# A nanobody against a Comamonas helix-turn-helix protein

A methionine on one of the target's helices sits at the heart of this site, with hydrophobic side chains beside it and arginines toward the edges. The target is a helix-turn-helix protein from an unclassified Comamonas, possibly just one domain of it, and the binder is a nanobody. All structures and binding outcomes here were computed, and none was measured in an assay.

Target sequence: MQEKVAEKAAPTEKKTVGTPDRARIKRLVDAAAGKCHGGFRQLADVMEVHPQLISNWRNGLKTPSPEAQADLAQIAGQNALVAGLMAMIEKTDGNRKKRLQSAYRDWSAKAAANLEKMTSV

Starting nanobody: QVQLVESGGGSVQAGGSLRLSCAASGQTNSAIAMGWFRQAPGKEREGVAALAPFIGVTYYADSVKGRFTVSLDNAKNTVYLQMNSLKPEDTALYYCAASDEFSITLTDPKSYNYWGQGTQVTVSA

The two are predicted to dock like this:
Amino acid sequence: MQEKVAEKAAPTEKKTVGTPDRARIKRLVDAAAGKCHGGFRQLADVMEVHPQLISNWRNGLKTPSPEAQADLAQIAGQNALVAGLMAMIEKTDGNRKKRLQSAYRDWSAKAAANLEKMTSV
Amino acid sequence: QVQLVESGGGSVQAGGSLRLSCAASGQTNSAIAMGWFRQAPGKEREGVAALAPFIGVTYYADSVKGRFTVSLDNAKNTVYLQMNSLKPEDTALYYCAASDEFSITLTDPKSYNYWGQGTQVTVSA
């Protein structure tokens, strides 16, 4: 199943339901590596994975799991919990996806309300 | 680098409709979130509607639920805000925003790192 709302240029939308956006993943890996003075090698050391796996993620040959995407986000100074949850939602389809989308929406609304309470005058 | 340009603002009578457009260009394929914010004179900028396109989630401020609809046309890299049943209190400068970083919520302006210049919406009583 493809997201096709407005994209008509190619015969088929390359993305399928559950397939992560390759540009987004590359951006996330690069952001995490940018926080490592030793670049991709240090990133691999920090994550305790083989450097080839970092390269495979960056180039779209393999997709990092939701937990790996959360880890990358944490290293990049971004919100790991949001990254992991969004990665899980992107990976699913059907009714499971709908339930997780609702959970994220509800959680995000509560988090926004809590942030407003915490930002006192 | 992402550039955002809003259009479609204008003046309408209360009860009317407008559709705002936000054309995105540059490195748009890494966006995590896109949203609409507004700022009335003397007020702080507030979140109106937002979406996280790769997970299919939308958010609306309570004040606009049922009246406004946010959508994305991926082929044109354009975000829309359809505004129906407009009220004088909707009068504001409307901004499009985008983020390429993960953050806690879709409604906090501090979570967005790309901004348009704004388009004025004026709703007469």
């Amino acid at each position: 199943m493809q997201e096709k709302v407005a994209e008509k240029a190619a015969p088929t939308e390359k993305k399928t339901v559950g397939t992560p956006d390759r540009a987004r993943i590359k951006r996330l890996v690069d952001a995490a590596a940018g926080k490592c003075h030793g670049g991709f090698r240090q990133l691999a050391d920090v994550m305790e994975v083989h450097p080839q796996l970092i390269s495979n993620w960056r180039n779209g040959l393999k997709t990092p799991s939701p937990e790996a995407q959360a880890d990358l986000a944490q290293i990049a100074g971004q919100n790991a919990l949001v990254a992991g949850l969004m990665a899980m939602i992107e990976k699913t389809d059907g009714n499971r996806k709908k339930r997780l989308q609702s959970a994220y929406r509800d959680w995000s609304a509560k988090a926004a309300a809590n942030l407003e309470k915490m930002t006192s005058v | 680098q992402v550039q955002l340009v809003e259009s479609g603002g204008g003046s309408v009578q209360a009860g009317g409709s407008l559709r705002l457009s936000c054309a995105a260009s540059g490195q748009t394929n890494s966006a995590i979130a896109m949203g609409w914010f507004r700022q009335a004179p003397g007020k702080e900028r507030e979140g109106v509607a937002a979406l996280a396109p790769f997970i299919g989630v939308t958010y609306y401020a309570d004040s606009v639920k049922g009246r406004f609809t946010v959508s994305l046309d991926n082929a044109k890299n354009t975000v829309y805000l359809q505004m129906n049943s407009l009220k004088p209190e909707d009068t504001a400068l409307y901004y499009c925003a985008a983020s390429d970083e993960f953050s806690i919520t879709l409604t906090d302006p501090k979570s967005y790192n790309y901004w348009g210049q704004g388009t004025q919406v004026t709703v007469s009583a």

Numbering runs sequentially along each chain and follows no antibody scheme. Every mutation was made in the nanobody, and each design was compared with the incumbent, the best design up to that point.

## CDR1 and CDR2 around target Arg27 and Met86

The first design carried S30D in CDR1, where serine had rested against target Arg27. Computed binding went down. No reliable pose emerged to show why a seemingly complementary charge did not help.

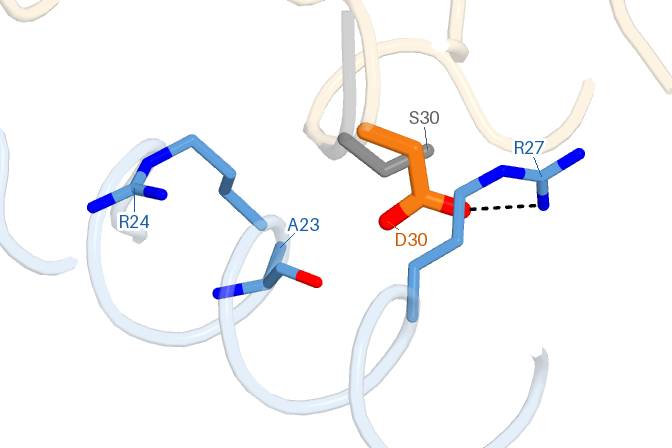
S30D near target Ala23, Arg24 and Arg27, with the old side chain in gray, the new one in orange and target residues in blue. Throughout, dashed lines are the polar contacts of just the one model drawn; only those that persist from model to model count as bonds in the text.

F54Y, I55R and G56P came together in CDR2. Phe54 had touched target Arg24, Met86 and Glu90, and Gly56 had grazed target Gln101. Ile55 had lain against target Met86, Ile89, Glu90 and Tyr104, with a backbone hydrogen bond to Gln101. The design was predicted to bind far worse and could not be placed with confidence. A charge among hydrophobic residues or a proline-stiffened loop could each have been responsible.

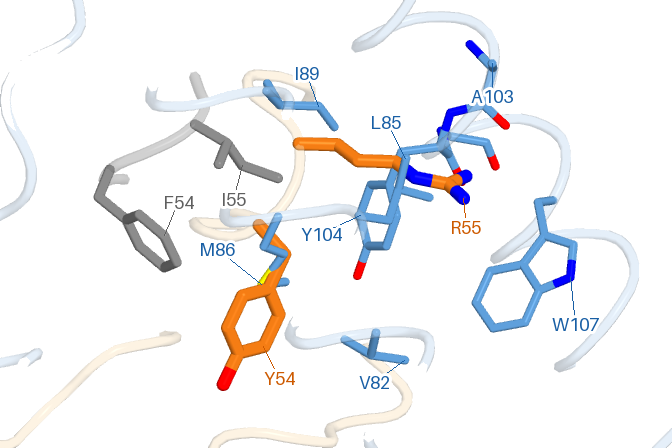
I55R and F54Y laid onto the earlier design's pose, near target Met86, Ile89 and Tyr104.

The next design combined F54M and V57L with I104L in CDR3. Phe54 had bordered target Met86, Val57 had touched target Gln101 and Tyr104, and Ile104 had only brushed the surface around target Val82 and Trp107. Computed binding went up, and this became the incumbent. Met54 added target Ala87 to the old contacts, Leu57 lay against target Gln101 and Arg105, and Leu104 reached target Trp107, Ala111 and Leu115. Closer hydrophobic fit was a plausible cause, though this design could not separate the mutations.

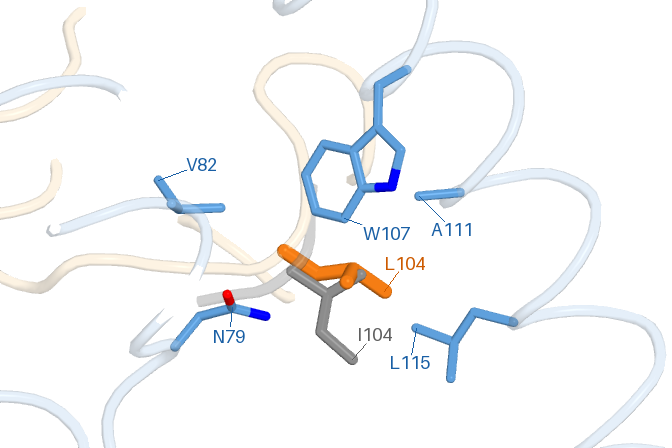
I104L beside target Trp107, Ala111 and Leu115.

S30D was then tried in this background, where Ser30 touched target Ala23 and Arg24 and hydrogen-bonded to Arg27. Predicted binding was essentially unchanged, and the incumbent stayed. Asp30 made no lasting contact, so nearby arginines apparently did not guarantee a salt bridge.

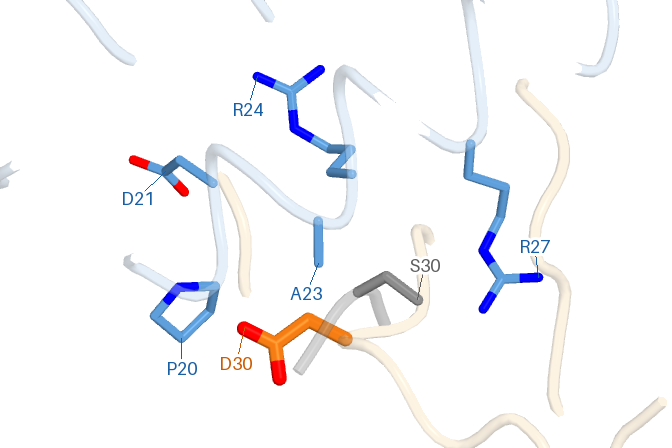
S30D near target Asp21, Ala23, Arg24 and Arg27.

M54N replaced the methionine lying across target Arg24, Met86, Ala87 and Glu90. A large predicted loss followed, with no dependable pose. Short, polar asparagine probably could not cover Met86 and the nonpolar stems of its charged neighbors.

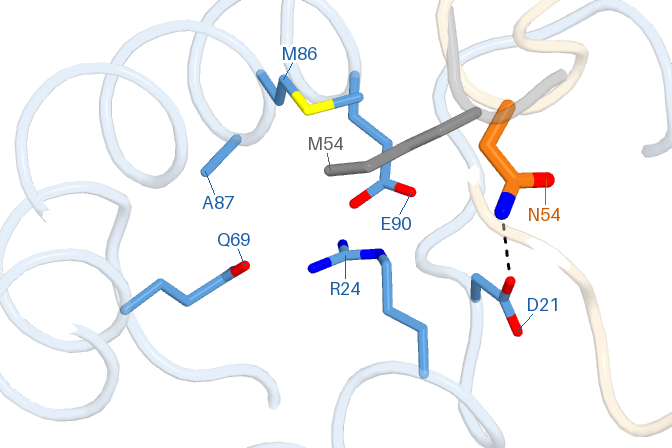
M54N among target Arg24, Met86, Ala87 and Glu90.

## CDR2 and CDR3 along the target's C-terminal helix

M54R, T58K and T105S were made together. Met54 had covered target Met86, and the Thr58 backbone had hydrogen-bonded to target Arg105. Thr105 had hydrogen-bonded to target Ser108 and touched Ala112. Computed binding fell sharply, and the pose was uncertain. New positive charges near target Arg24 and Arg105 may have been repelled, but no mutation was isolated.

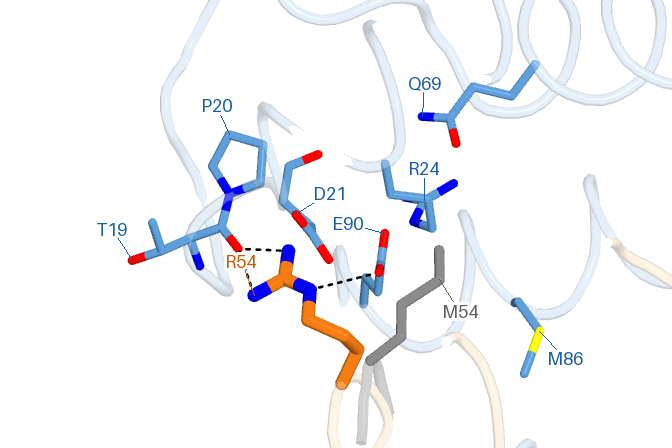
M54R near target Arg24, Met86 and Glu90.

T105G alone removed the side chain that had met target Ser108 and Ala112. The design was predicted to bind better and became the incumbent. Gly105 hardly touched Ser108, but nanobody Tyr59 now reached target Ala109, and nanobody Asp108 reached target Ala112. Less bulk or a more flexible loop may have let the surfaces settle together, outweighing the lost hydrogen bonds.

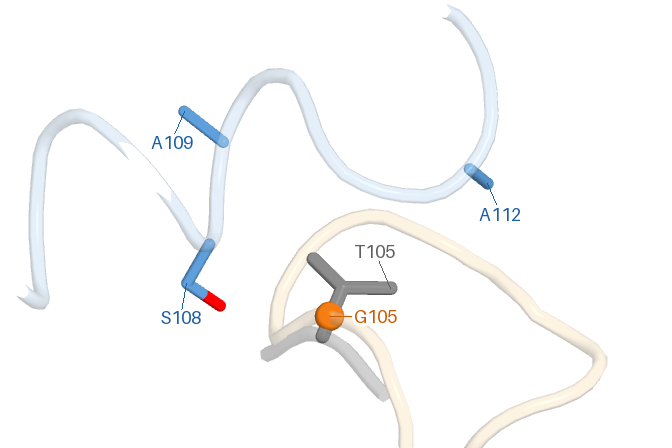
T105G opposite target Ser108, Ala109 and Ala112.

I55M changed the residue nestled among target Met86, Ile89, Glu90 and Tyr104. Computed binding dropped steeply, leaving no trustworthy pose. Methionine is also hydrophobic, which suggested that isoleucine's compact, branched shape mattered.

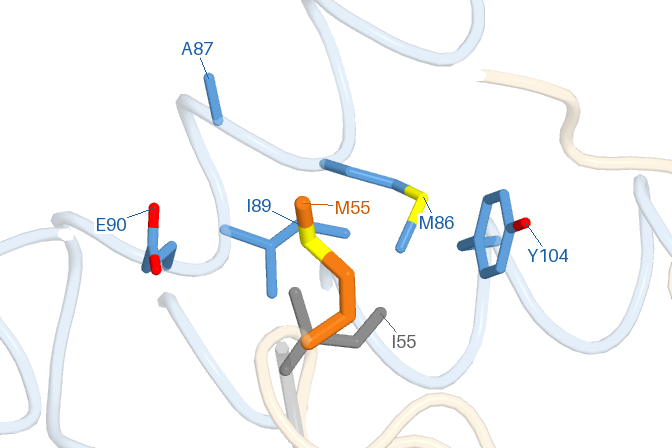
I55M laid onto the earlier design's pose, beside target Met86, Ile89 and Tyr104.

Another design joined T58I, E101N and L106D. Thr58 had made its backbone bond to target Arg105, and Glu101 had touched target Gln78. Leu106 had leaned on target Tyr104, with a backbone hydrogen bond to Ser108. The result was a large predicted loss and an unresolved pose. Putting a carboxylate against the tyrosine ring was one possible cause.

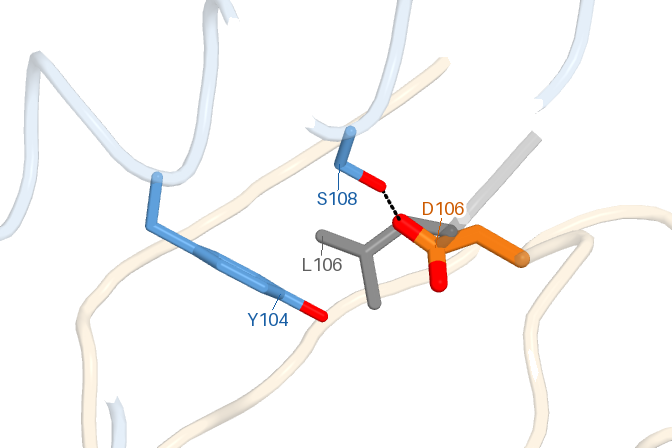
L106D beside target Tyr104 and Ser108.

## Target Met86 and the patch from Val82 to Trp107

A52Q lengthened a CDR2 residue that had only skimmed target Met86. It brought a predicted gain and was carried forward. Gln52 packed against Met86, and nanobody Leu104 added target Val82, Ser108 and Ala112. Contacts from Met54 to target Ala87, Ile55 to target Glu90 and Tyr59 to target Ala109 were lost. The longer side chain probably filled spare room beside Met86.

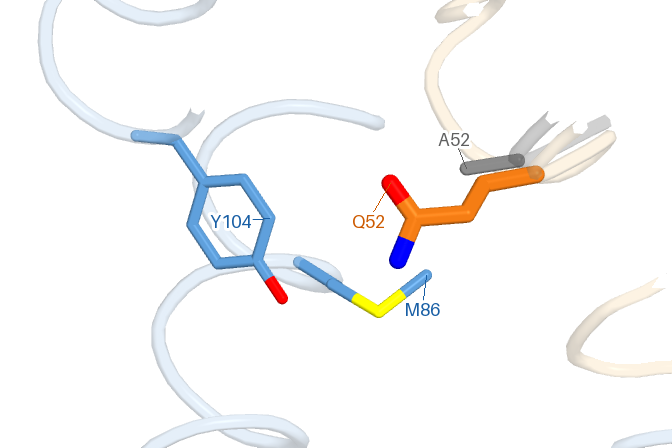
A52Q next to target Met86 and Tyr104.

L104R replaced the leucine touching target Val82, Trp107, Ser108, Ala111 and Ala112. The design was predicted to bind much worse. Arg104 kept only Trp107 and Ala111, suggesting that a long, charged side chain suited this mostly nonpolar patch poorly.

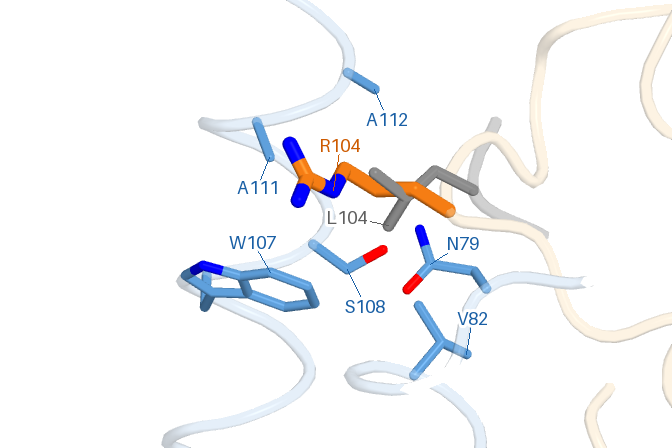
L104R among target Val82, Trp107, Ala111 and Ala112.

## The rim at target Arg105, Arg27 and Asn79

L57S shortened the side chain resting on target Gln101 and Arg105. Computed binding went down substantially. Ser57 retained only Arg105, and the nanobody shifted, losing the backbone bonds from Thr58 to target Arg105 and from Ser30 to target Arg27. Leucine's bulk had likely braced this edge.

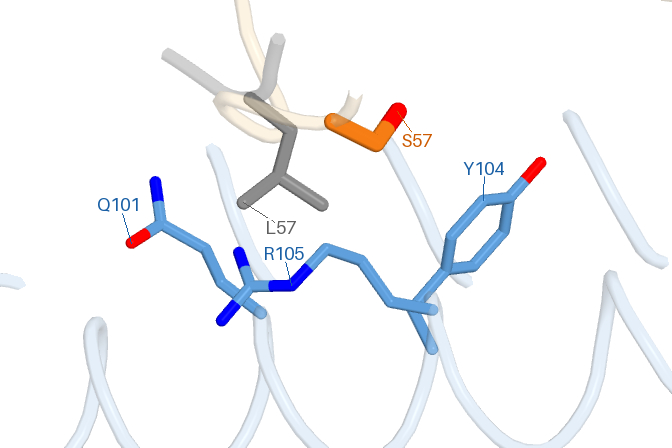
L57S near target Gln101, Tyr104 and Arg105.

S30T, I32L and S103D formed the next design. Ser30 had touched target Ala23 and Arg24 and hydrogen-bonded to Arg27. Ile32 had contacted target Arg24 and Met86, while Ser103 had grazed target Asn79 and Val82. Computed binding declined. Thr30 lacked the hydrogen bonds, Leu32 missed Met86, and Asp103 remained peripheral. The weakened CDR1 contacts may have been the cause.

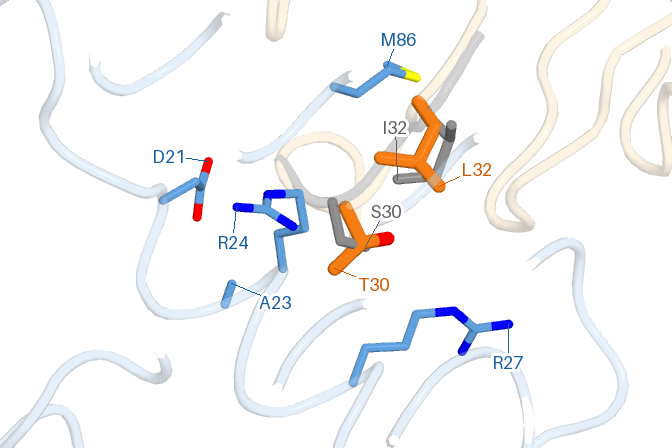
S30T and I32L near target Ala23, Arg24, Arg27 and Met86.

S103I enlarged the serine at the fringe of target Asn79 and Val82. The predicted loss was large, and no convincing pose was found. Serine's faint contacts did not explain this, although a branched residue might have distorted CDR3.

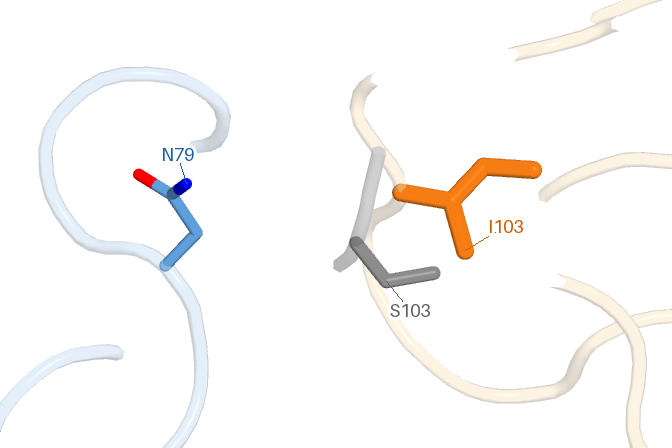
S103I beside target Asn79.

S30T returned with P53N and E101Y. Ser30 had bonded to target Arg27, Pro53 had made no stable contact, and Glu101 had touched target Gln78. This design was predicted to bind far worse. Thr30 again lacked the hydrogen bonds, Asn53 stayed off the target, and Tyr101 still met Gln78. Nanobody Ile32 also lost target Arg24. Removing proline may have loosened CDR2, but the blame could not be assigned.

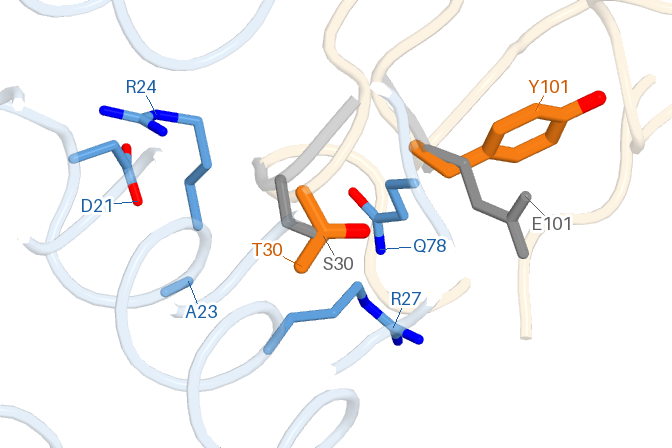
S30T and E101Y with target Ala23, Arg24, Arg27 and Gln78.

## The hydrophobic center

P53Q, F102W and L104N were combined. Pro53 had stood clear of the target, and Leu104 had covered the patch around target Trp107. Phe102 had sat among target Leu28, Gln78, Val82, Ala83 and Met86, its backbone bonded to Gln78 and Asn79. Computed binding fell a long way, with no credible pose. Tryptophan may have overfilled the pocket, or asparagine may have left the patch uncovered.

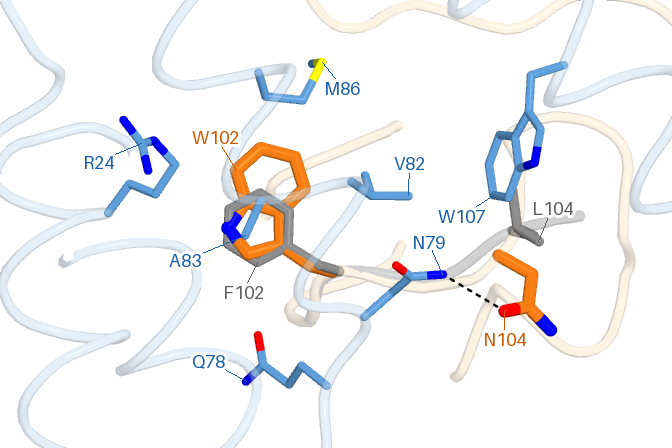
F102W and L104N near target Gln78, Val82, Met86 and Trp107.

L104H altered only the leucine spanning target Val82, Trp107 and Ala112. A predicted loss resulted. His104 touched just Trp107, and the pose shifted, with nanobody Gln52 gaining a hydrogen bond to target Tyr104. Like arginine, the polar ring seemed unable to replace leucine's broad packing.

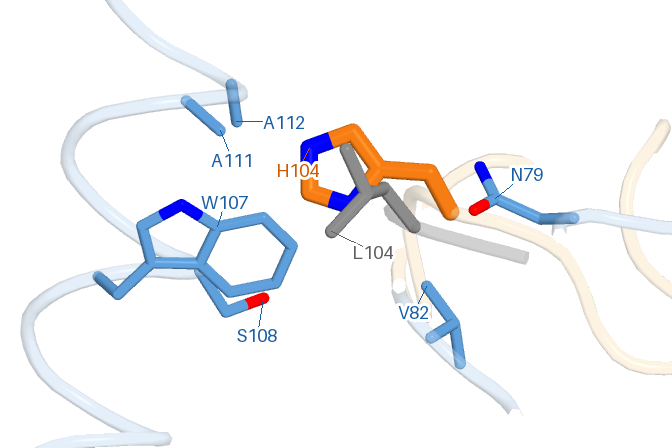
L104H among target Val82, Trp107, Ala111 and Ala112.

M54F restored the original residue where methionine touched target Arg24, Met86 and Glu90. Computed binding went down sharply. Phe54 met the same residues, while nanobody Ser30 lost its backbone bond to target Arg27. The contacts said little about the size of the loss, but flexible methionine may have fitted this background better than a rigid ring.

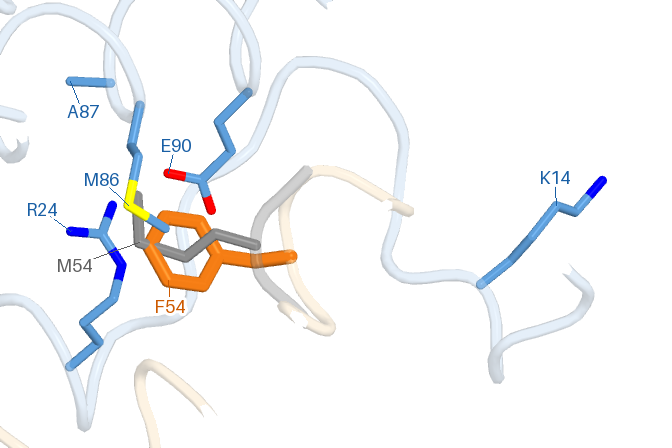
M54F against target Arg24, Met86 and Glu90.

## The best design

The best design carried A52Q, F54M, V57L, I104L and T105G. It was predicted to bind far better than the starting nanobody, with moderate confidence in the modelled interface.

Final sequence: QVQLVESGGGSVQAGGSLRLSCAASGQTNSAIAMGWFRQAPGKEREGVAALQPMIGLTYYADSVKGRFTVSLDNAKNTVYLQMNSLKPEDTALYYCAASDEFSLGLTDPKSYNYWGQGTQVTVSA

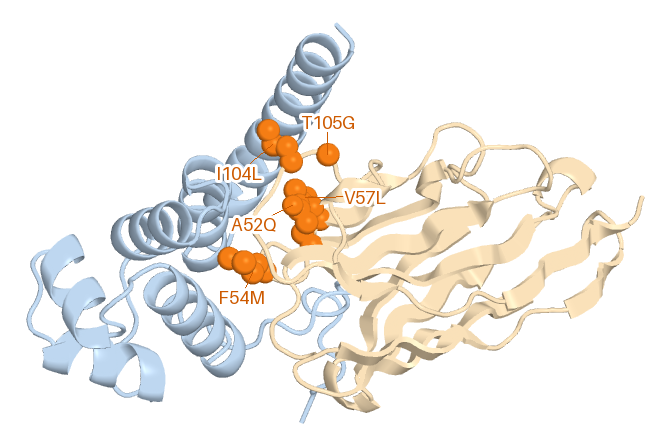
The final complex, with the target in pale blue, the nanobody in pale orange and side chains that differ from the start as orange spheres.

## What the target wants

The predictions favored close packing around target Met86, supplied by nanobody Ile32, Gln52, Met54, Ile55 and Phe102. Position 52 benefited from glutamine's reach, position 54 preferred methionine to asparagine or phenylalanine, and position 55 preferred branched isoleucine to methionine. Phe102 filled a hydrophobic pocket, though it was never varied alone.

Farther out, the predictions favored leucine at nanobody position 104 against target Val82 and Trp107, leucine at 57 against target Gln101 and Arg105, and glycine at 105. In the best model, nanobody Ser30 and Asp100 held target Arg27 through hydrogen bonds and a salt bridge.

They disfavored polar or charged replacements for the packing residues at nanobody positions 54, 57 and 104, as well as isoleucine's bulk at 103. Aspartate at 30 brought no predicted benefit despite the neighboring arginines.